Fitting a nanobody to the helical face of an HPt domain

A helical surface that mixes hydrophobic and charged side chains poses a double problem: a binder must cover the greasy parts while giving the polar groups partners to replace the water they lose. The target here, an HPt domain-containing protein from an unclassified Bacteriovorax, offered such a surface to a 112-residue nanobody. All structures and binding outcomes were computed, and none was measured experimentally.

Target sequence: MSANEMTDVFVDEVKLIKVELSGYLTEMMKTKIDHVDRSFFEKFGQAVDRIYGTAATMGYSEIADYCKAIKDVTYMASRSDNMQGHKKVIRMMIECIQNLEEMCSWIYKPKEITLHKNKLIAEVRRAERLNKQEFYSVDKKSCA

Starting nanobody: EVQLVESGGGLVQAGGSLRLSCVASGITSGEGLQAWYRQPPGNERDWVATIIGGDIHYADSVKGRFTVSRDNAKNTLYLQMNSLEPEDTATYYCWDGEHIIWGQGTLVTVSS

This is the structural model for those sequences.
Amino acid sequence: MSANEMTDVFVDEVKLIKVELSGYLTEMMKTKIDHVDRSFFEKFGQAVDRIYGTAATMGYSEIADYCKAIKDVTYMASRSDNMQGHKKVIRMMIECIQNLEEMCSWIYKPKEITLHKNKLIAEVRRAERLNKQEFYSVDKKSCA
Amino acid sequence: EVQLVESGGGLVQAGGSLRLSCVASGITSGEGLQAWYRQPPGNERDWVATIIGGDIHYADSVKGRFTVSRDNAKNTLYLQMNSLEPEDTATYYCWDGEHIIWGQGTLVTVSS
Repeated sequence: MSANEMTDVFVDEVKLIKVELSGYLTEMMKTKIDHVDRSFFEKFGQAVDRIYGTAATMGYSEIADYCKAIKDVTYMASRSDNMQGHKKVIRMMIECIQNLEEMCSWIYKPKEITLHKNKLIAEVRRAERLNKQEFYSVDKKSCA
Repeated sequence: EVQLVESGGGLVQAGGSLRLSCVASGITSGEGLQAWYRQPPGNERDWVATIIGGDIHYADSVKGRFTVSRDNAKNTLYLQMNSLEPEDTATYYCWDGEHIIWGQGTLVTVSS
């Protein structure tokens, strides 16, 4: 399989999974903000994990790192009652869908790749900071 | 400050069409999550459609009759409503997920 054929297969998979991701986010939008069904955080993370796996296997390391960071924060959100954290994660989930849509275009454009990789590296750092700030602190454990 | 203003509502006979507009004042990304909701008289607000990143999702009750589109140059979200039924009578609201805000709503009345 040629490099172009491998990229096409990856992009086709991402497009299908992106529709799943937008569906989960849509389901979350059907409920009241203070009654968010937390299972959709986990479902979103599981779908992003499939992109992570394919990206890691194919050597798209910045994309893989980004998908892993999004998976990690959505899993933590699914296990938390922190409503402020949930709002921040939902914003990150919206941005994830936008980033994946852009990636399906720039992955074919070598002149743009460095800028987009740098953006993903920054997004990983944002997700890790949010995860730590909202979900990891023992002193802030859950609703306390 | 971002505000959302819906327009285009009115009285229409069953089987008719209307096009709703939602104009955003202020700064929007234009690619974020936006949605249409509706509130029938005396009932809870129901989800109608969502648009995000080029993906559009519809409630089963409106699939095939309603179409969402977005014109980023005008900061405007549209809802084209065809084959309207009396059950579509509601106040229609747009919603922006980037700012978590609602519009004021526009009333659609579908007569039998």

Residues are numbered sequentially along each chain, without an antibody numbering scheme. In the starting model, the binder's L33, I52 and W95 covered a hydrophobic patch formed by target M29, I94 and I97. Its CDR2 loop made polar contacts with target K18 and S22, while framework residues Y37 and W47 met the target around T26, M29 and K30. A script chose the swaps, making each variant from the running best, initially this design.

The first variant, G32N, replaced a CDR1 glycine that only grazed target I94 and Q98. Its predicted binding outlook was neutral, and the starting design stayed. Asparagine made the same marginal contact, while binder I52 gained packing against target L25 and binder E31 lost its backbone hydrogen bond to target Q98. The added amide apparently found no useful partner.

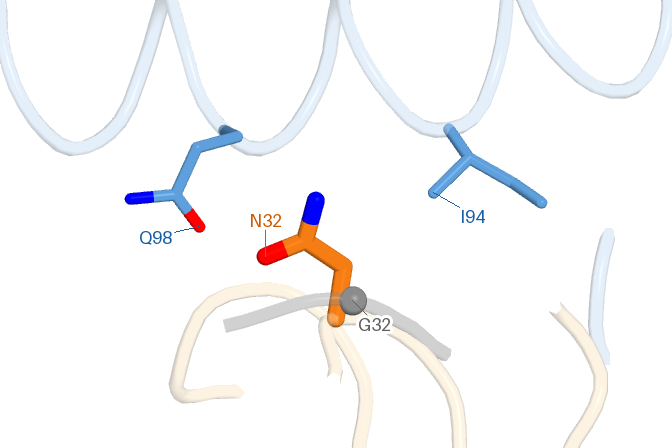
G32N beside target I94 and Q98, with the old residue in gray, the new side chain in orange and target residues in blue. Here and below, any dashes link polar atoms that lie close in one sampled model; the text counts only contacts that most of the models share.

D55R changed a CDR2 aspartate that formed a salt bridge with target K18 and both touched and hydrogen-bonded to target S22. The model said this greatly weakened the interface. No reliable bound arrangement emerged, but putting a long, positive side chain beside a lysine plausibly turned attraction into repulsion.

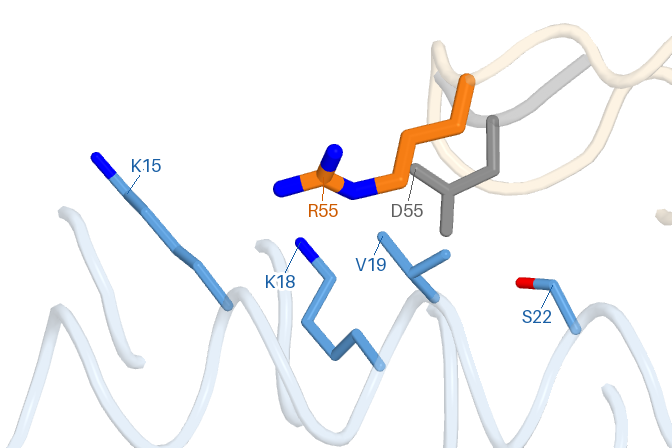
D55R with target K15, K18, V19 and S22.

T50R+I52V+D55N altered CDR2 more broadly. T50 had brushed target T26, I52 had rested on target I94 and I97, and D55 had engaged target K18 and S22. Benchmarked against the running best, the variant ranked far lower for predicted binding. Its placement was uncertain. The lost negative charge or the bulky arginine could have been responsible, but the swaps' effects could not be separated.

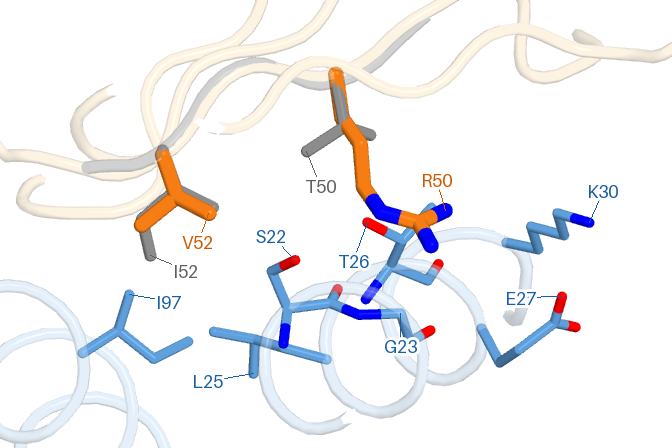
I52V and T50R, laid onto the earlier design's pose, near target S22, L25, T26, E27 and I97.

I52L exchanged the isoleucine lying against target I94 and I97 for its isomer. Carrying it, the binder was predicted to interact more weakly than the running best, and the model could not settle on a pose. Leucine branches one carbon farther from the backbone, so shape probably mattered here beyond hydrophobicity alone.

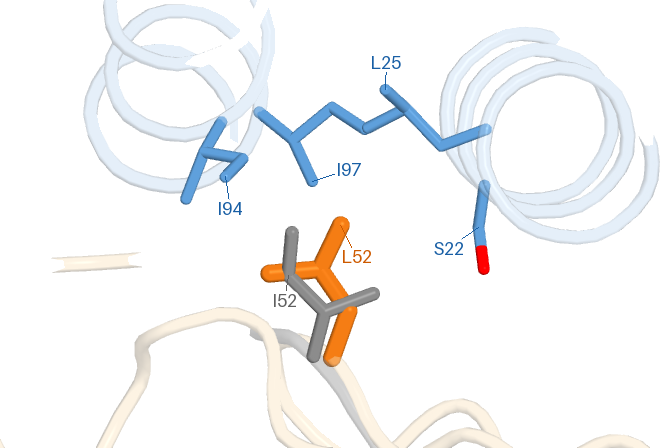
I52L among target S22, L25, I94 and I97.

E98Y replaced a CDR3 glutamate whose contribution was a backbone hydrogen bond to target R91. Following this swap, the binder was expected to bind much more tightly, and it became the running best. Tyrosine kept the backbone bond, lay against target R91, I94 and E95, and hydrogen-bonded to E95. Its ring likely suited the hydrocarbon portions of those side chains, while its hydroxyl offered a partner to an acid that glutamate may have repelled.

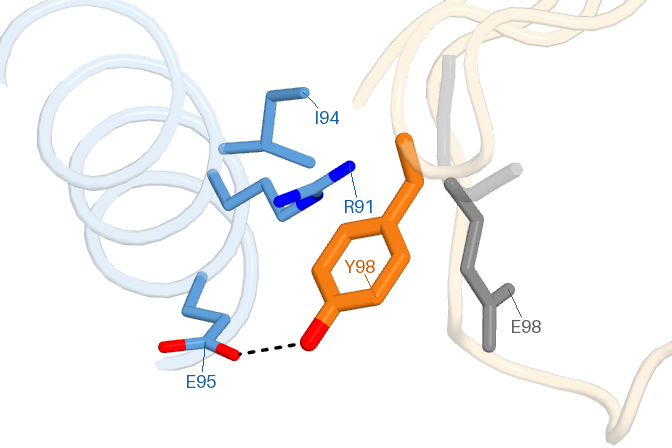
E98Y with target R91, I94 and E95.

Y98R put arginine in place of that tyrosine and its contacts with target R91, I94 and E95. The computed annotation was strongly affinity-reducing, so tyrosine stayed. Arginine only skimmed target R91 and formed no salt bridge with E95. An opposite charge nearby does not guarantee pairing, and the target's own arginine may have discouraged it.

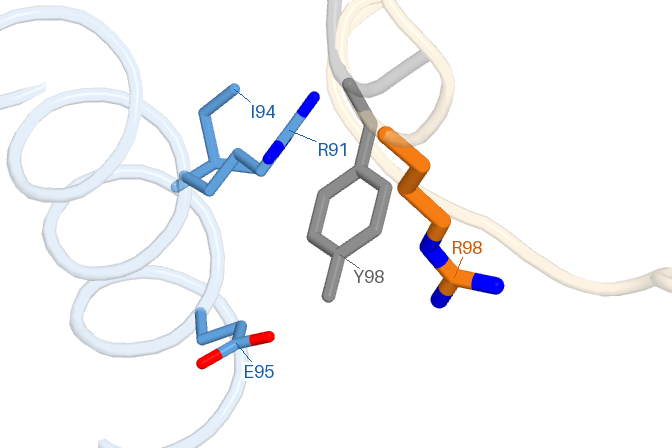
Y98R beside target R91, I94 and E95.

I52F introduced an aromatic ring where isoleucine, in the running best, touched target S22, I94 and I97. The predicted binding outlook was strongly negative. There was no dependable pose to inspect, but together with the leucine result, this suggested a space intolerant of extra bulk or different branching.

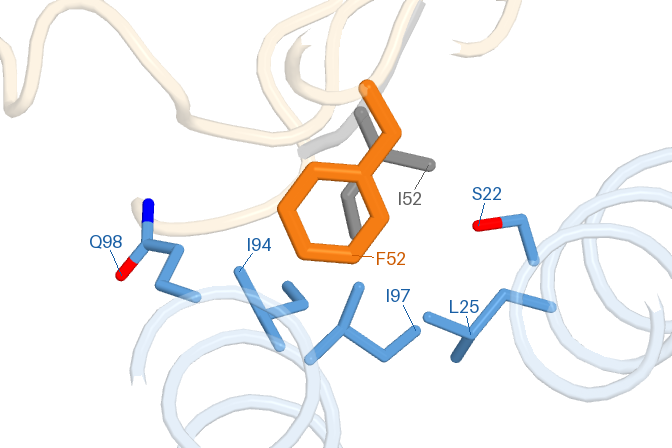
I52F among target S22, L25, I94, I97 and Q98.

G53K added a side chain to the CDR2 glycine whose backbone hydrogen-bonded to target K18. The model indicated a much weaker interface. Lysine reached target I97, Q98 and E101, but the backbone bond vanished, as did the packing of binder H57 against target S22. Glycine probably allowed a close approach or loop shape that the new contacts could not make up for.

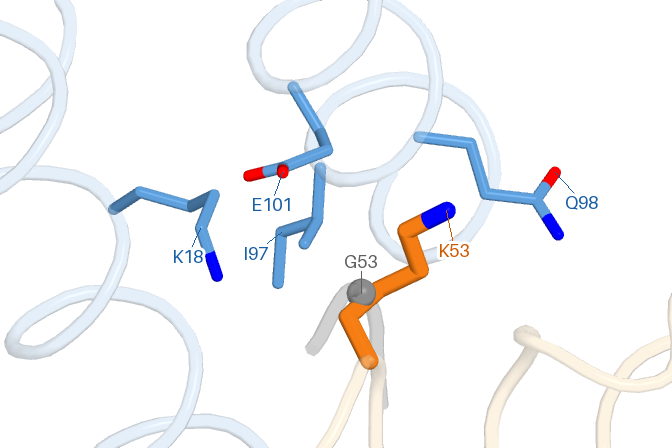
G53K with target K18, I97, Q98 and E101.

G32S+G53H+G97N replaced a glycine in each CDR. Binder G32 and G97 had lightly touched target Q98 and I94, respectively, while G53 bonded to target K18. Against the running best, this variant ranked far lower for computed binding. Serine grazed target I94, histidine bonded to that residue's backbone and leaned on target I97 and Q98, and asparagine met target M29. Binder Y37 and W95 also gained packing. Losing the K18 bond may again have outweighed the additions, although no swap was isolated.

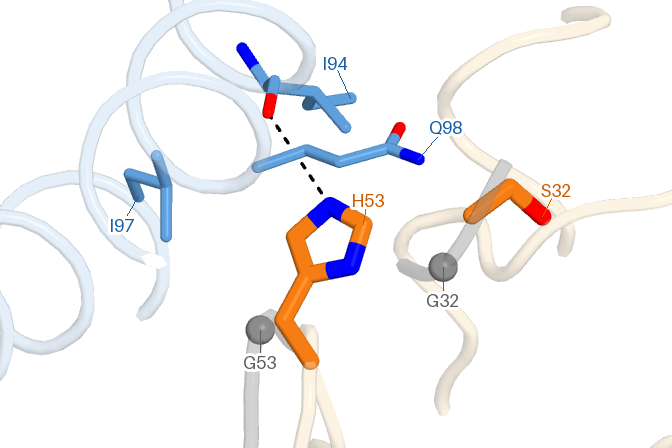
G53H and G32S near target I94, I97 and Q98.

D55Q substituted a neutral amide for the aspartate that paired with target K18, hydrogen-bonded to S22 and now rested against V19 and S22. With this swap, the modelled interaction was weaker than that of the running best. Glutamine preserved the packing but lost the salt bridge and hydrogen bond, suggesting that aspartate's value lay in its polar contacts.

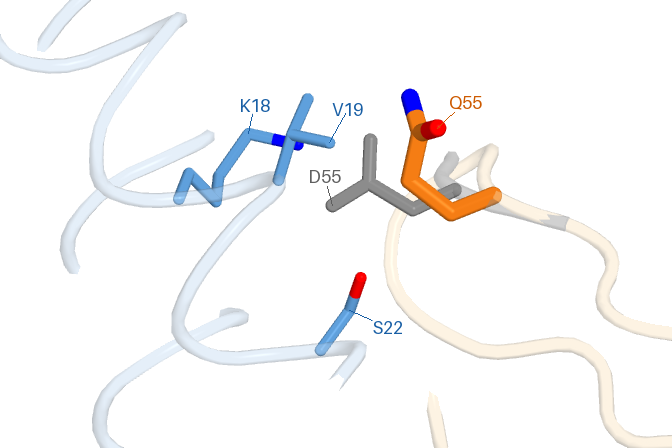
D55Q beside target K18, V19 and S22.

L33M changed the CDR1 leucine seated on target L25, M29 and I94. Afterward, the binder was predicted to bind more tightly, and M33 joined Y98 in the running best. Methionine touched the same residues, so the contacts alone did not explain the gain. Its flexible, unbranched chain may have fitted the patch more closely.

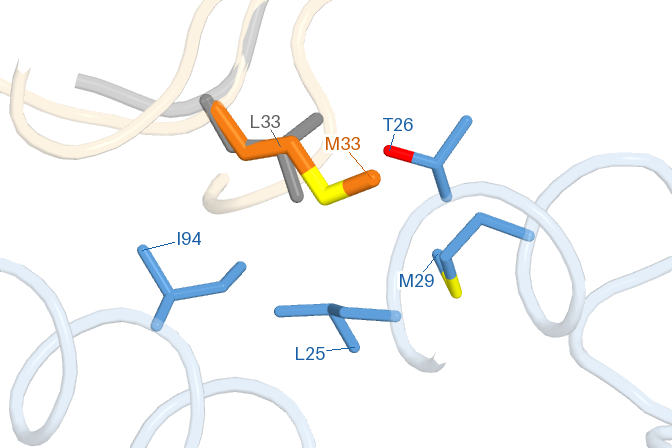
L33M among target L25, T26, M29 and I94.

G53R+D55E+Y98G changed the glycine and aspartate that held target K18, along with the tyrosine covering target R91, I94 and E95. The prediction marked the combination as strongly affinity-reducing. Arginine formed a salt bridge with target E101, and glutamate still contacted target V19 and S22, but neither engaged K18. Glycine scarcely reached target R91, while binder I52 lost its hold on target I94 and binder H57 on target S22. The damage was probably shared, and keeping a negative charge at position 55 had not sufficed to keep its salt bridge.

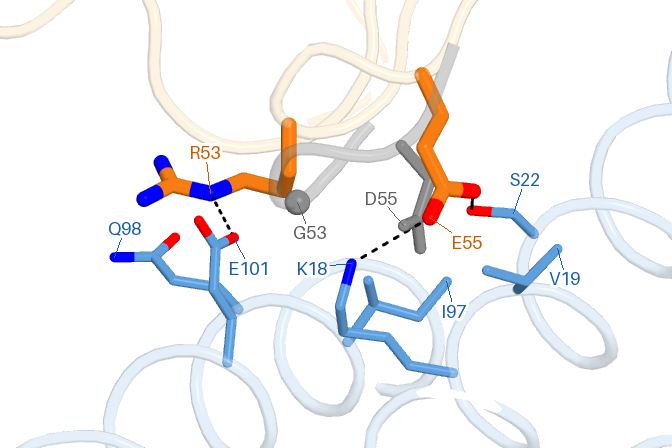
D55E and G53R with target K18, V19, S22, Q98 and E101.

Y98D placed a short acid where tyrosine lay across target R91, I94 and E95. The computed outlook for binding was sharply negative. Only the backbone hydrogen bond to target R91 remained, as with the original glutamate. This supported the idea that tyrosine's advantage came from its side-chain packing and hydrogen bond.

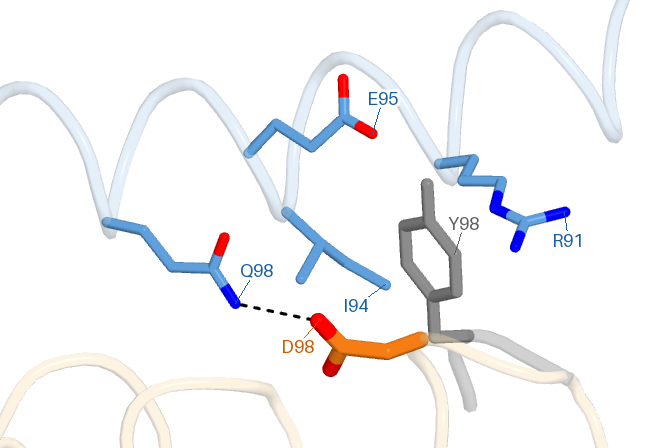
Y98D near target R91, I94, E95 and Q98.

E31Q+T50S+G53Y spanned CDR1 and CDR2. E31 had touched target Q98 and made a backbone hydrogen bond to it, T50 had rested on target T26, and G53 had bonded to target K18. According to the model, the interface weakened greatly. Glutamine made no lasting contact, serine bonded to target T26 and touched M29, and tyrosine covered target I94, I97 and Q98, hydrogen-bonding to the last. The K18 backbone bond disappeared, and binder I52 and H57 lost packing. The resemblance to G53K suggested a disturbed CDR2, though the other swaps may have contributed.

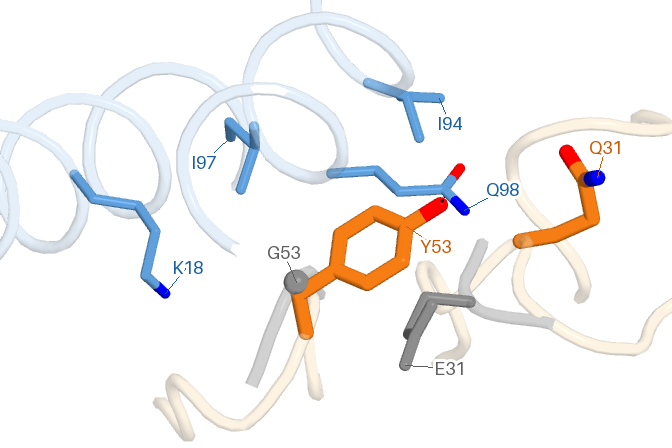
G53Y and E31Q with target K18, I94, I97 and Q98.

D55P put proline in place of the aspartate contacting target K18, V19 and S22. Compared with the running best, it ranked lower for predicted binding. Like glutamine, proline retained packing against target V19 and S22 without the salt bridge or hydrogen bond. Similar results from such different residues pointed to the missing polar contacts as the cause.

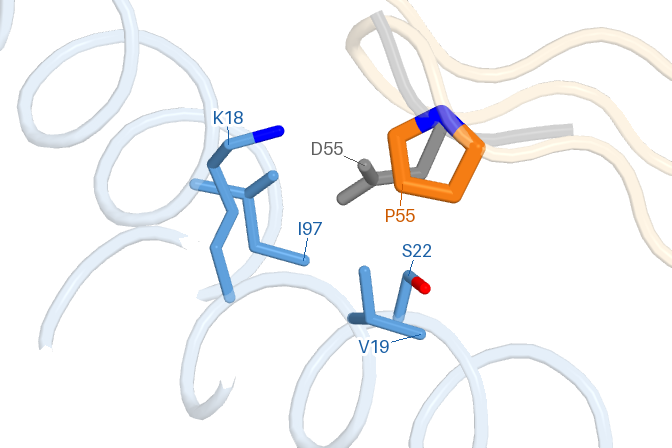
D55P beside target K18, V19, S22 and I97.

I52V+H57F+I100F combined swaps in CDR2 and CDR3. Binder I52 had touched target S22, L25, I94 and I97, H57 had packed against and hydrogen-bonded to target S22, and I100 had rested on target I33. Carrying these swaps, the binder formed a stronger predicted interaction and became the running best. V52 kept contact only with target S22, F57 gave up the hydrogen bond but spread across target S22, G23 and T26, and F100 reached target K87, I90 and R91. Binder Y37 also picked up target I33. The rings plausibly covered enough helical surface to offset valine's reduced contact, but no single swap could be credited.

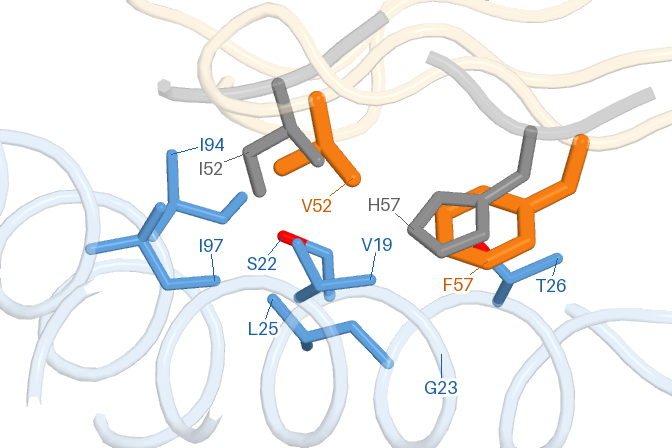
H57F and I52V with target S22, G23, L25, T26, I94 and I97.

The overall best design carried L33M+I52V+H57F+E98Y+I100F. It ranked far above the start for predicted binding, and its interface was modelled with confidence.

Final nanobody: EVQLVESGGGLVQAGGSLRLSCVASGITSGEGMQAWYRQPPGNERDWVATIVGGDIFYADSVKGRFTVSRDNAKNTLYLQMNSLEPEDTATYYCWDGYHFIWGQGTLVTVSS

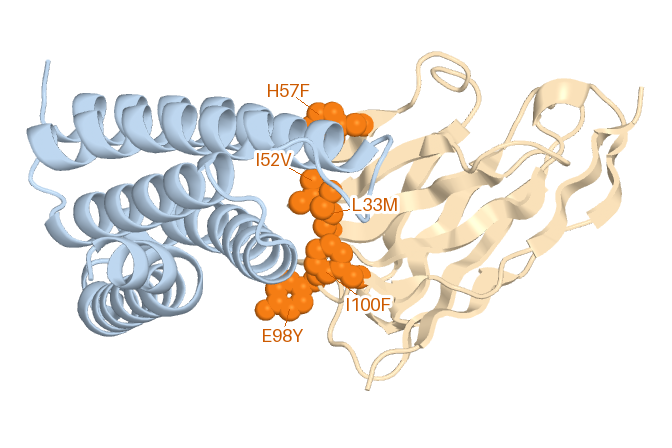
The whole final complex, with the target in pale blue, the binder in pale orange and side chains that differ from the start as orange spheres.

The predictions favored a binder that extended its packing while preserving the polar contacts around target K18. The clearest gain came from tyrosine at binder position 98, lying across target R91, I94 and E95. Methionine at position 33 suited the hydrophobic patch of target L25, M29 and I94. Binder V52, F57 and F100 were favored as a set, with aromatic rings against the helices. Binder Y37, W47 and W95 supported the interface around target M29, though alternatives there were untested.

In CDR2, the predictions favored glycine at 53 for its backbone bond to target K18, aspartate at 55 for its bonds to target K18 and S22, and a compact, beta-branched residue at 52. They argued against leucine or phenylalanine at 52, large side chains at 53, neutral or positive replacements at 55, and charged residues at 98. Extra contacts elsewhere did not rescue predicted binding in any variant that gave up a bond to target K18.